Researcher: The binder covers a sheet face and neighbouring loops on small ribosomal subunit protein bS6.

The target sequence is MGLQEYQTVIIVDPDLSEEQIEEVFSKMETTIKQHDGILKEIEKWGLRDLAYKINHKQKGYYALLHYYGKSDIVEKLERNIKMNDKIIRFLTIKVSPKASPVSTMEAQAEAG

The starting 70-residue minibinder is QEREMREAALQIIGDWLAAKGIDMSDVEVEIKRLPSPSEDEYEYEAIIYDKGGKLPPGMRIYAFLRIRLQ

Structure prediction before any mutation:
């Protein structure tokens, strides 16, 4: 199967209408499904203060996408995010409950 | 400017941890700037691991962050 777990935080323009925000989520879900991913959950965190102002905005609308996909799912989703000017920031997290695949590969070099 | 972007990245990580019930003081965060694909973006790799007993033993959380300048 080869699906890996990802979580992506998106920060959406706080001035959008509720309908516009839901449209952003629908596009994210569609992109995930079109690339054989599985959207587990969208956690809507709502308006939050930004530590660093972006375009003079003090707040952003935060949402967490929890999904599974192949190794290219993040690239496909991020391309969609970049084309959406309503998303001002994003962060993708790859969650691993044990040593990362990268660390495992680097540990091979140390063990050799 | 780089310090500001790194601080913004750390806040987003902190917000994510808080949503999971984890305080920043209970983890160690190793954060490194990656070569960015464009001048308009800052990319970071972070490794988050236990300090205060709040994460399962041996668990590491890997984050890739991209902050776009506008």
């Amino acid at each position: 199967m080869g699906l890996q777990e990802y979580q992506t935080v998106i920060i959406v323009d706080p001035d959008l209408s509720e309908e516009q925000i839901e449209e952003v989520f629908s596009k994210m879900e569609t992109t995930i499904k079109q690339h054989d991913g599985i959207l587990k959950e969208i956690e809507k965190w709502g308006l939050r203060d930004l530590a660093y102002k972006i375009n003079h905005k003090q707040k952003g609308y935060y949402a967490l996408l929890h999904y599974y996909g192949k190794s290219d799912i993040v690239e496909k989703l991020e391309r969609n995010i970049k084309m959406n000017d309503k998303i001002i920031r994003f962060l993708t997290i790859k969650v691993s409950p044990k040593a990362s695949p990268v660390s495992t590969m680097e540990a091979q070099a140390e063990a050799g | 400017q780089e310090r500001e972007m790194r601080e913004a990245a750390l806040q987003i990580i902190g917000d994510w941890l808080a949503a999971k019930g984890i305080d920043m003081s209970d983890v160690e965060v190793e954060i490194k700037r990656l070569p960015s694909p464009s001048e308009d973006e800052y990319e970071y790799e972070a490794i988050i691991y236990d300090k205060g007993g709040k994460l399962p033993p041996g668990m590491r959380i890997y984050a890739f962050l991209r902050i776009r300048l506008q």

Modeller: Its first helix lies across that surface, and its third strand pairs with the sheet's edge. All structures and binding effects here are predictions, not experimental findings.

Researcher: What does editing the binder with I12L+W16R+R68Y+L69E do to engagement?

Modeller: Probably much weaker engagement, with no reliable pose. Originally, I12 rests against target I11 and L91, and W16 against target V9 and I93. Putting charge on this hydrophobic patch may hurt, though no edit is isolated.

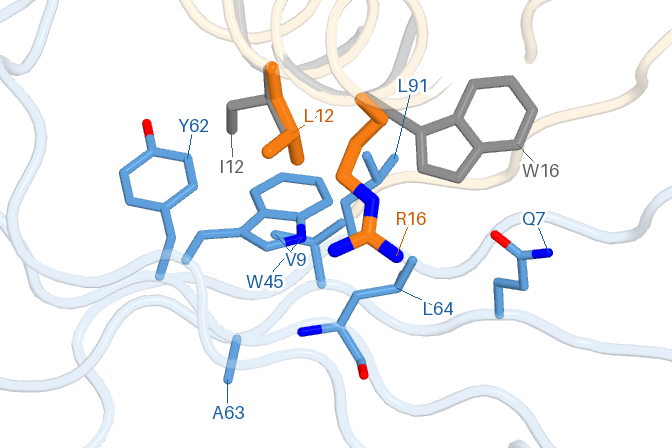
W16R and I12L overlaid on the earlier pose near target Q7, V9 and L91, with old side chains gray, new ones orange and target residues blue. The close-ups each come from a single predicted structure, whose polar contacts are dashed; the text follows the consensus of the predictions, so the two can differ.

Researcher: What is the expected effect of E41A+G58E+R60L+L65K?

Modeller: It is expected to diminish binding. Placement is uncertain, but E41A removes a salt bridge to target K82, and L65K puts charge where leucine meets target L91.

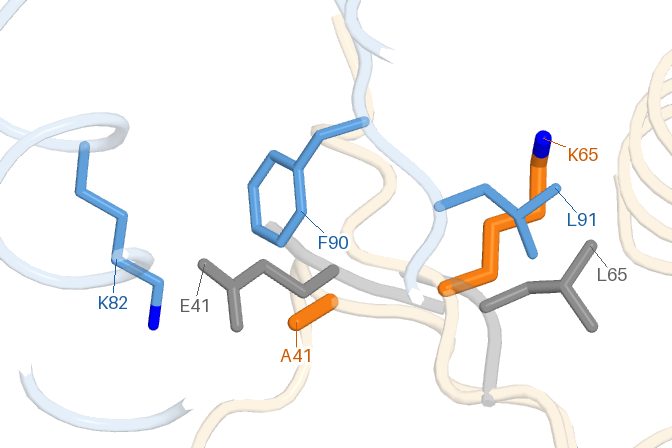
L65K and E41A overlaid on the earlier pose near target K82, F90 and L91.

Researcher: Would swapping the template for E4W+M5L+Q11R+R68Y improve our hit?

Modeller: No, a predicted setback, without a dependable pose. The template's Q11 hydrogen-bonds to the target backbone at D49 and A51, and R68 does so at target K82. The replacements may disrupt those bonds.

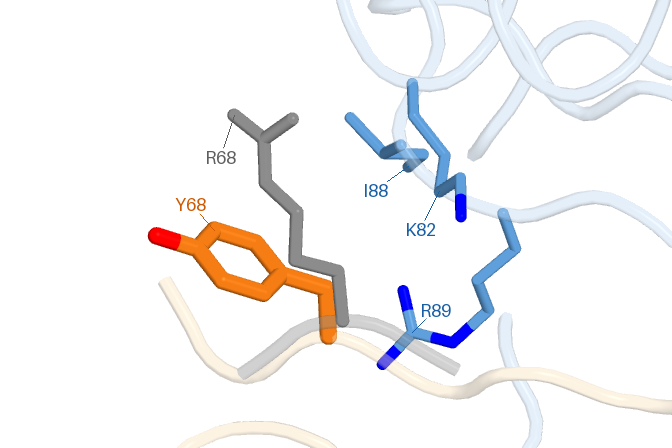
R68Y beside target K82, I88 and R89.

Researcher: Does D15M+K20M improve or worsen binding?

Modeller: It worsens predicted binding and leaves the placement unresolved. D15 hydrogen-bonds to target Y62 and K20 to target Q7, roles that methionine probably cannot fill.

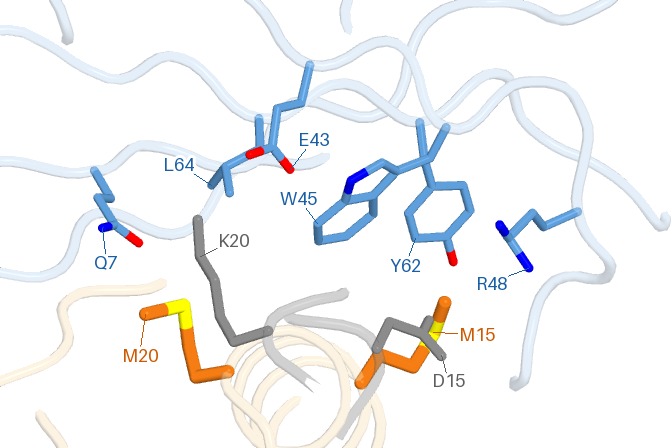
K20M and D15M near target Q7, W45 and Y62.

Researcher: Can I13L+A19S+E41W+R66G be regarded as beneficial?

Modeller: Yes, the predicted benefit is large, and this candidate becomes the template. W41, on the second strand, spreads over target K82, I88, R89 and F90 and hydrogen-bonds to that lysine's backbone, while binder E43 takes over the salt bridge. R66G removes a positive charge near target K82, and the glycine pairs backbone to backbone with target F90. Both edits plausibly help. L13 only grazes target L91, and S19 keeps the contact with target W45.

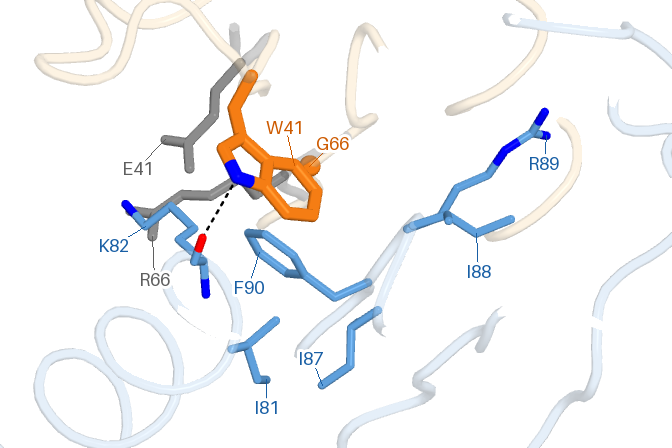
E41W and R66G near target K82, I88 and F90, with the old binder overlaid on the new pose.

Researcher: Does A8L+L65A+I67V+R68Y leave binding unchanged?

Modeller: No, predicted binding drops sharply. Y68 keeps the strand pairing with target I88 but loses arginine's hydrogen bonds to the target backbone at K82, N84 and I87. A65 and V67 retain their partners with smaller side chains, perhaps loosening the fit. L8 gains packing, but Q11 loses its bond to target D49.

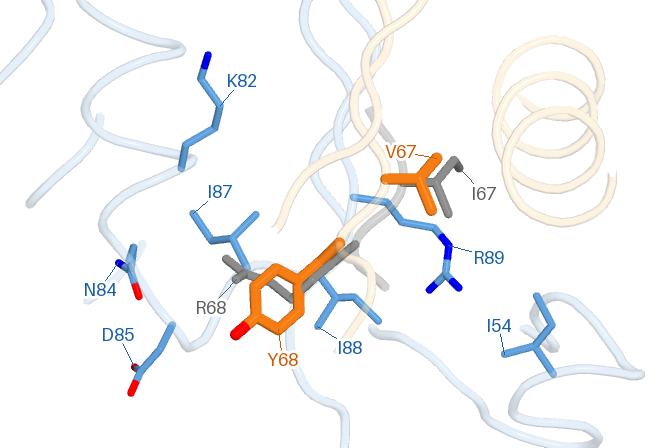
R68Y and I67V near target K82, N84, I87 and R89.

Researcher: What consequence do you predict for E7Q+Q11N+L69A+Q70H?

Modeller: Probably no change in engagement, so the template stays. The shorter N11 still touches target A51 but loses glutamine's hydrogen bonds. Positions 69 and 70 bond to target N55 through their backbones, which may explain their tolerance.

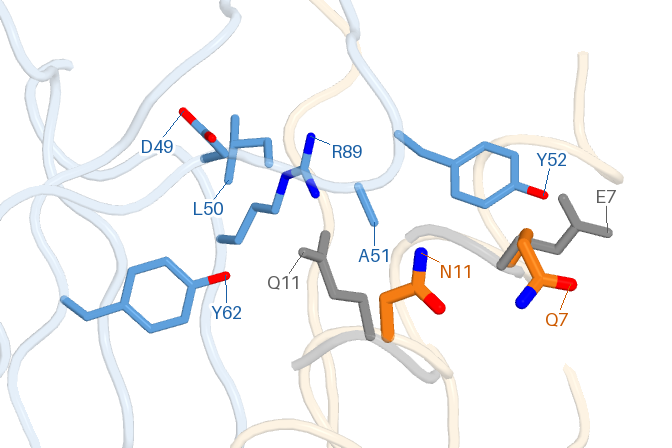
Q11N and E7Q near target D49, A51 and Y52.

Researcher: What should I expect from D15A+M59A?

Modeller: Essentially no effect on predicted binding. A15 gives up the hydrogen bond to target Y62, suggesting it is dispensable in this template. Loop residue M59 has little contact to lose.

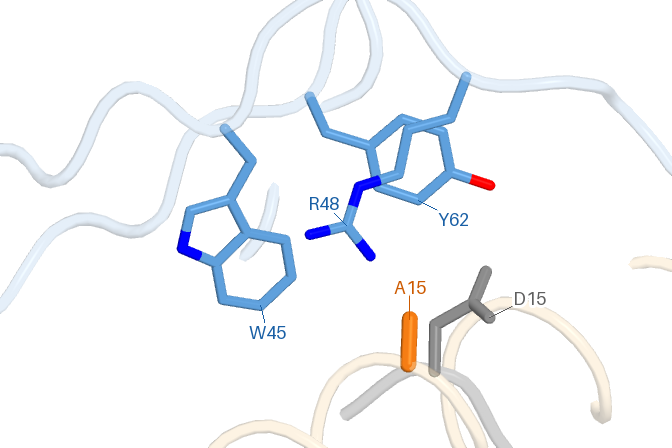
D15A near target W45, R48 and Y62.

Researcher: Would L13W+E45D+F64L+L65V improve on the template?

Modeller: No, a large predicted setback. W13 reaches target L91 and I93, and L64 reaches target F90 and K94, while binder E43 loses its packing against target K82. With contacts mostly gained, they do not explain the drop.

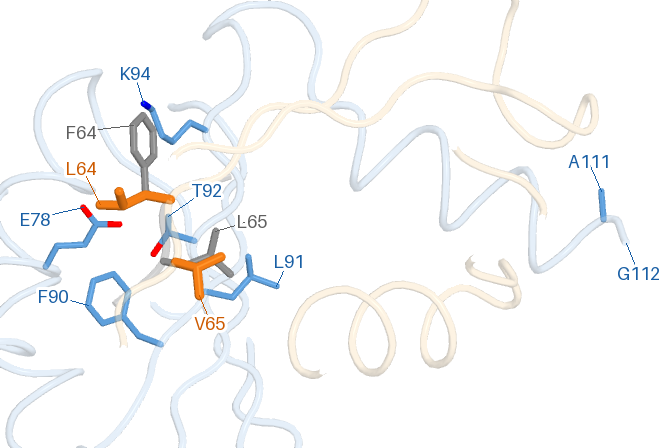
F64L and L65V near target F90, L91 and K94.

Researcher: Does Q11E+F64R help or hurt?

Modeller: It improves predicted binding and is carried forward. E11 loses the hydrogen bond to target D49, keeps the one to target A51 and adds a salt bridge to target R89. R64 preserves the pairing with target T92 and bridges to target E78, despite lying near target K82. Complementary charge is a likely reason, though the edits are not separated.

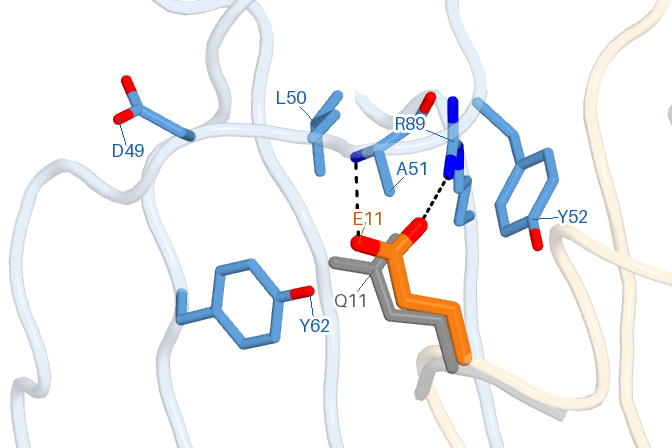
Q11E near target A51, Y52 and R89.

Researcher: Is A8R+W16R+M59L+R60Q beneficial for engagement?

Modeller: No, it is predicted to be strongly detrimental. The binder shifts, gaining contacts around target V95 and S96, while E7 leaves target Y52 and E11 loses its bond to target A51. R16 keeps tryptophan's neighbours, but its charge probably suits target V9, L91 and I93 poorly.

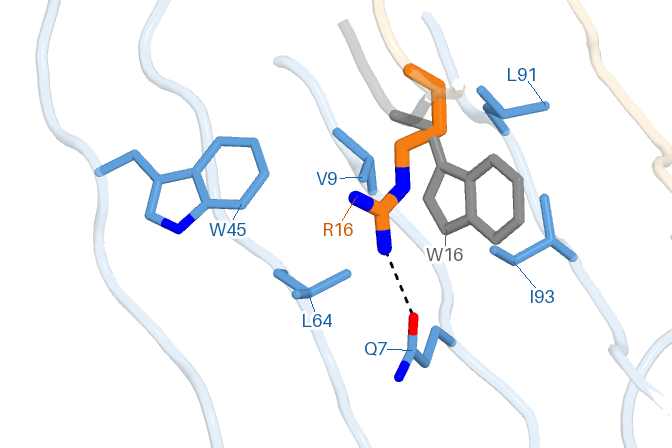
W16R near target Q7, V9, L91 and I93.

Researcher: Does binding stay the same with L13I+Y62H?

Modeller: Yes, about the same in the prediction. Position 13 eases away from target L91, and position 62 loses its contact with target E110, so neither contact appears essential.

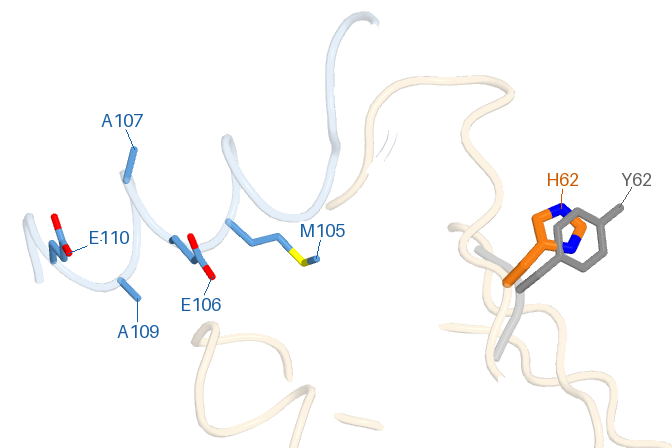
Y62H near target M105 and E110.

Researcher: How would W41F+E45D+L65E+Q70L affect engagement?

Modeller: Probably weaker engagement. F41 still meets target K82 and F90 but loses target I87, I88 and R89, and lacks the indole NH for hydrogen bonding. E65 also sets a carboxylate against hydrophobic target L91. Either could contribute.

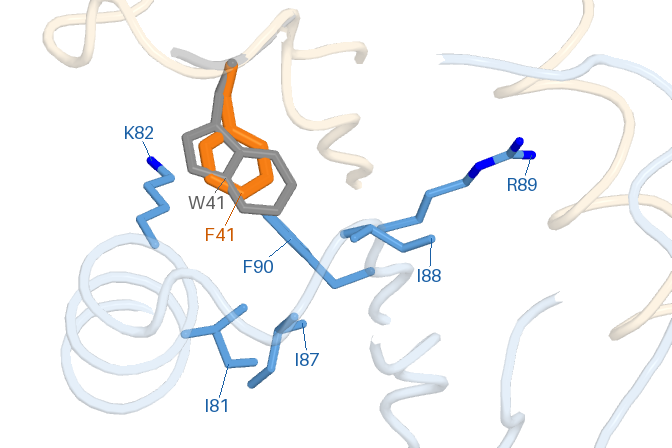
W41F near target K82, I87, I88, R89 and F90.

Researcher: What effect is expected from E4L+P37D+L65I+Q70N?

Modeller: It is expected to enhance binding, and becomes the template. Where E4 only brushes target Y52 and I54, L4 settles against both. Loop residue D37 adds a salt bridge to target K82, I65 stays on target L91, and N70 remains peripheral. The added packing and charge pairing may both count.

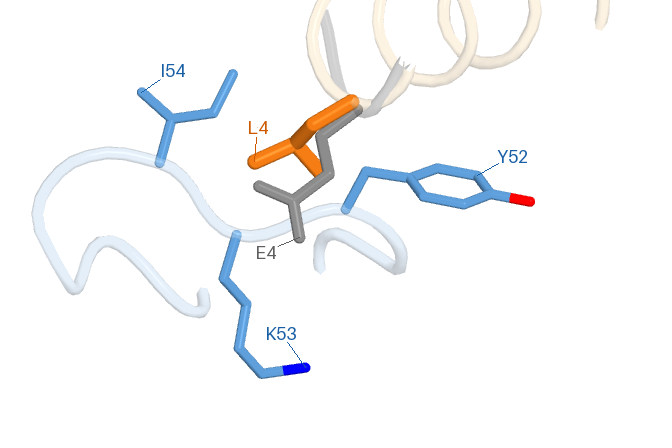
E4L near target Y52, K53 and I54.

Researcher: Would switching to E28D+N70Q improve our hit?

Modeller: No, it is a lateral change in the prediction. Position 28 has no lasting target contact, and either amide at 70 merely skims target N55.

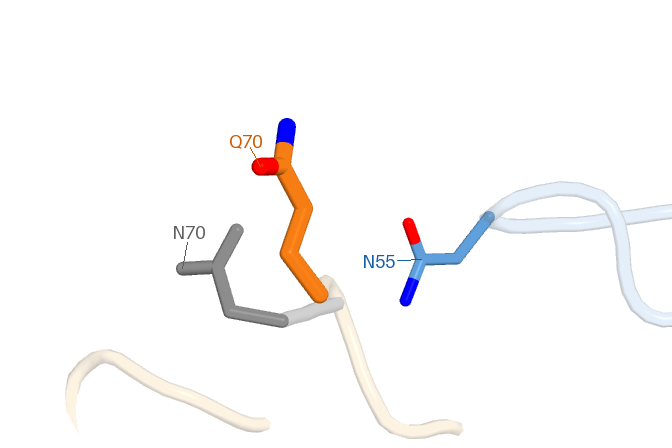
N70Q beside target N55.

Researcher: Does L4V+E7M improve or worsen binding?

Modeller: Neither; the prediction looks neutral. V4 draws back from target Y52 and I54, while M7 lies against that tyrosine as glutamate does. Leucine's packing may therefore matter little, unless methionine compensates.

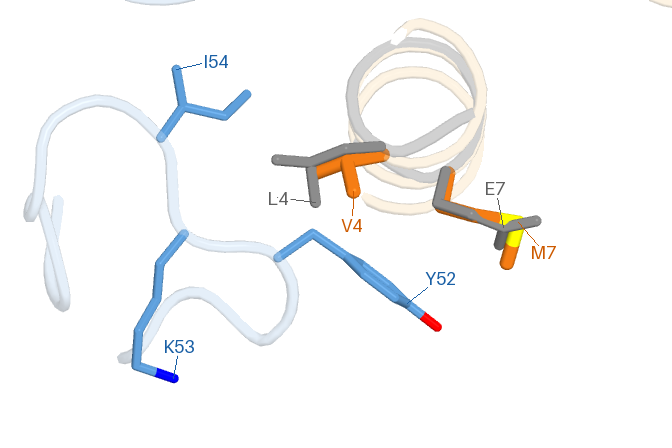
L4V and E7M near target Y52, K53 and I54.

Researcher: Which design is best overall?

Modeller: The one combining I13L+A19S+E41W+R66G, Q11E+F64R and E4L+P37D+L65I+Q70N. It is predicted to bind far better than the start, with a confidently modelled interface.

Its sequence is QERLMREAALEILGDWLASKGIDMSDVEVEIKRLPSDSEDWYEYEAIIYDKGGKLPPGMRIYARIGIRLN

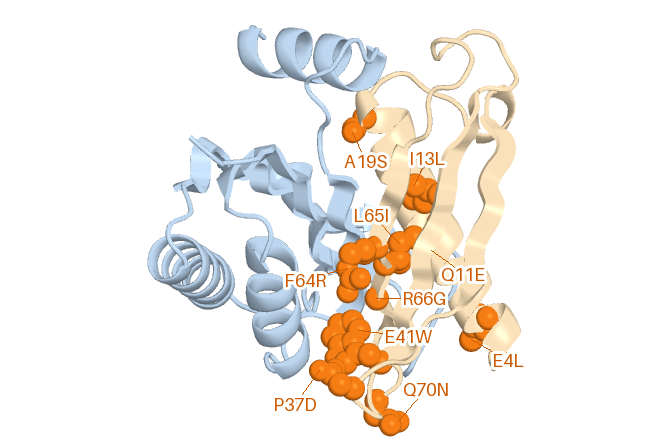
The final complex, with the target pale blue, the binder pale orange and side chains that differ from the start as orange spheres.

Researcher: What does this target want from a binder?

Modeller: The predictions favor a strand paired through binder positions 64, 66 and 68 with target T92, F90 and I88. They favor hydrophobic side chains at binder 12, 16 and 65 over the patch around target L91, tryptophan at 41, glycine at 66, and arginine at 68 to bond with the target's loop backbone. Around this core they favor complementary charges: E11 for target R89, R64 for target E78, and D37 and E43 for target K82.

They disfavor charge at binder 16 or 65, smaller side chains at 65, phenylalanine in place of W41, and tyrosine at 68. Every candidate combines edits, so each single-position preference remains an inference.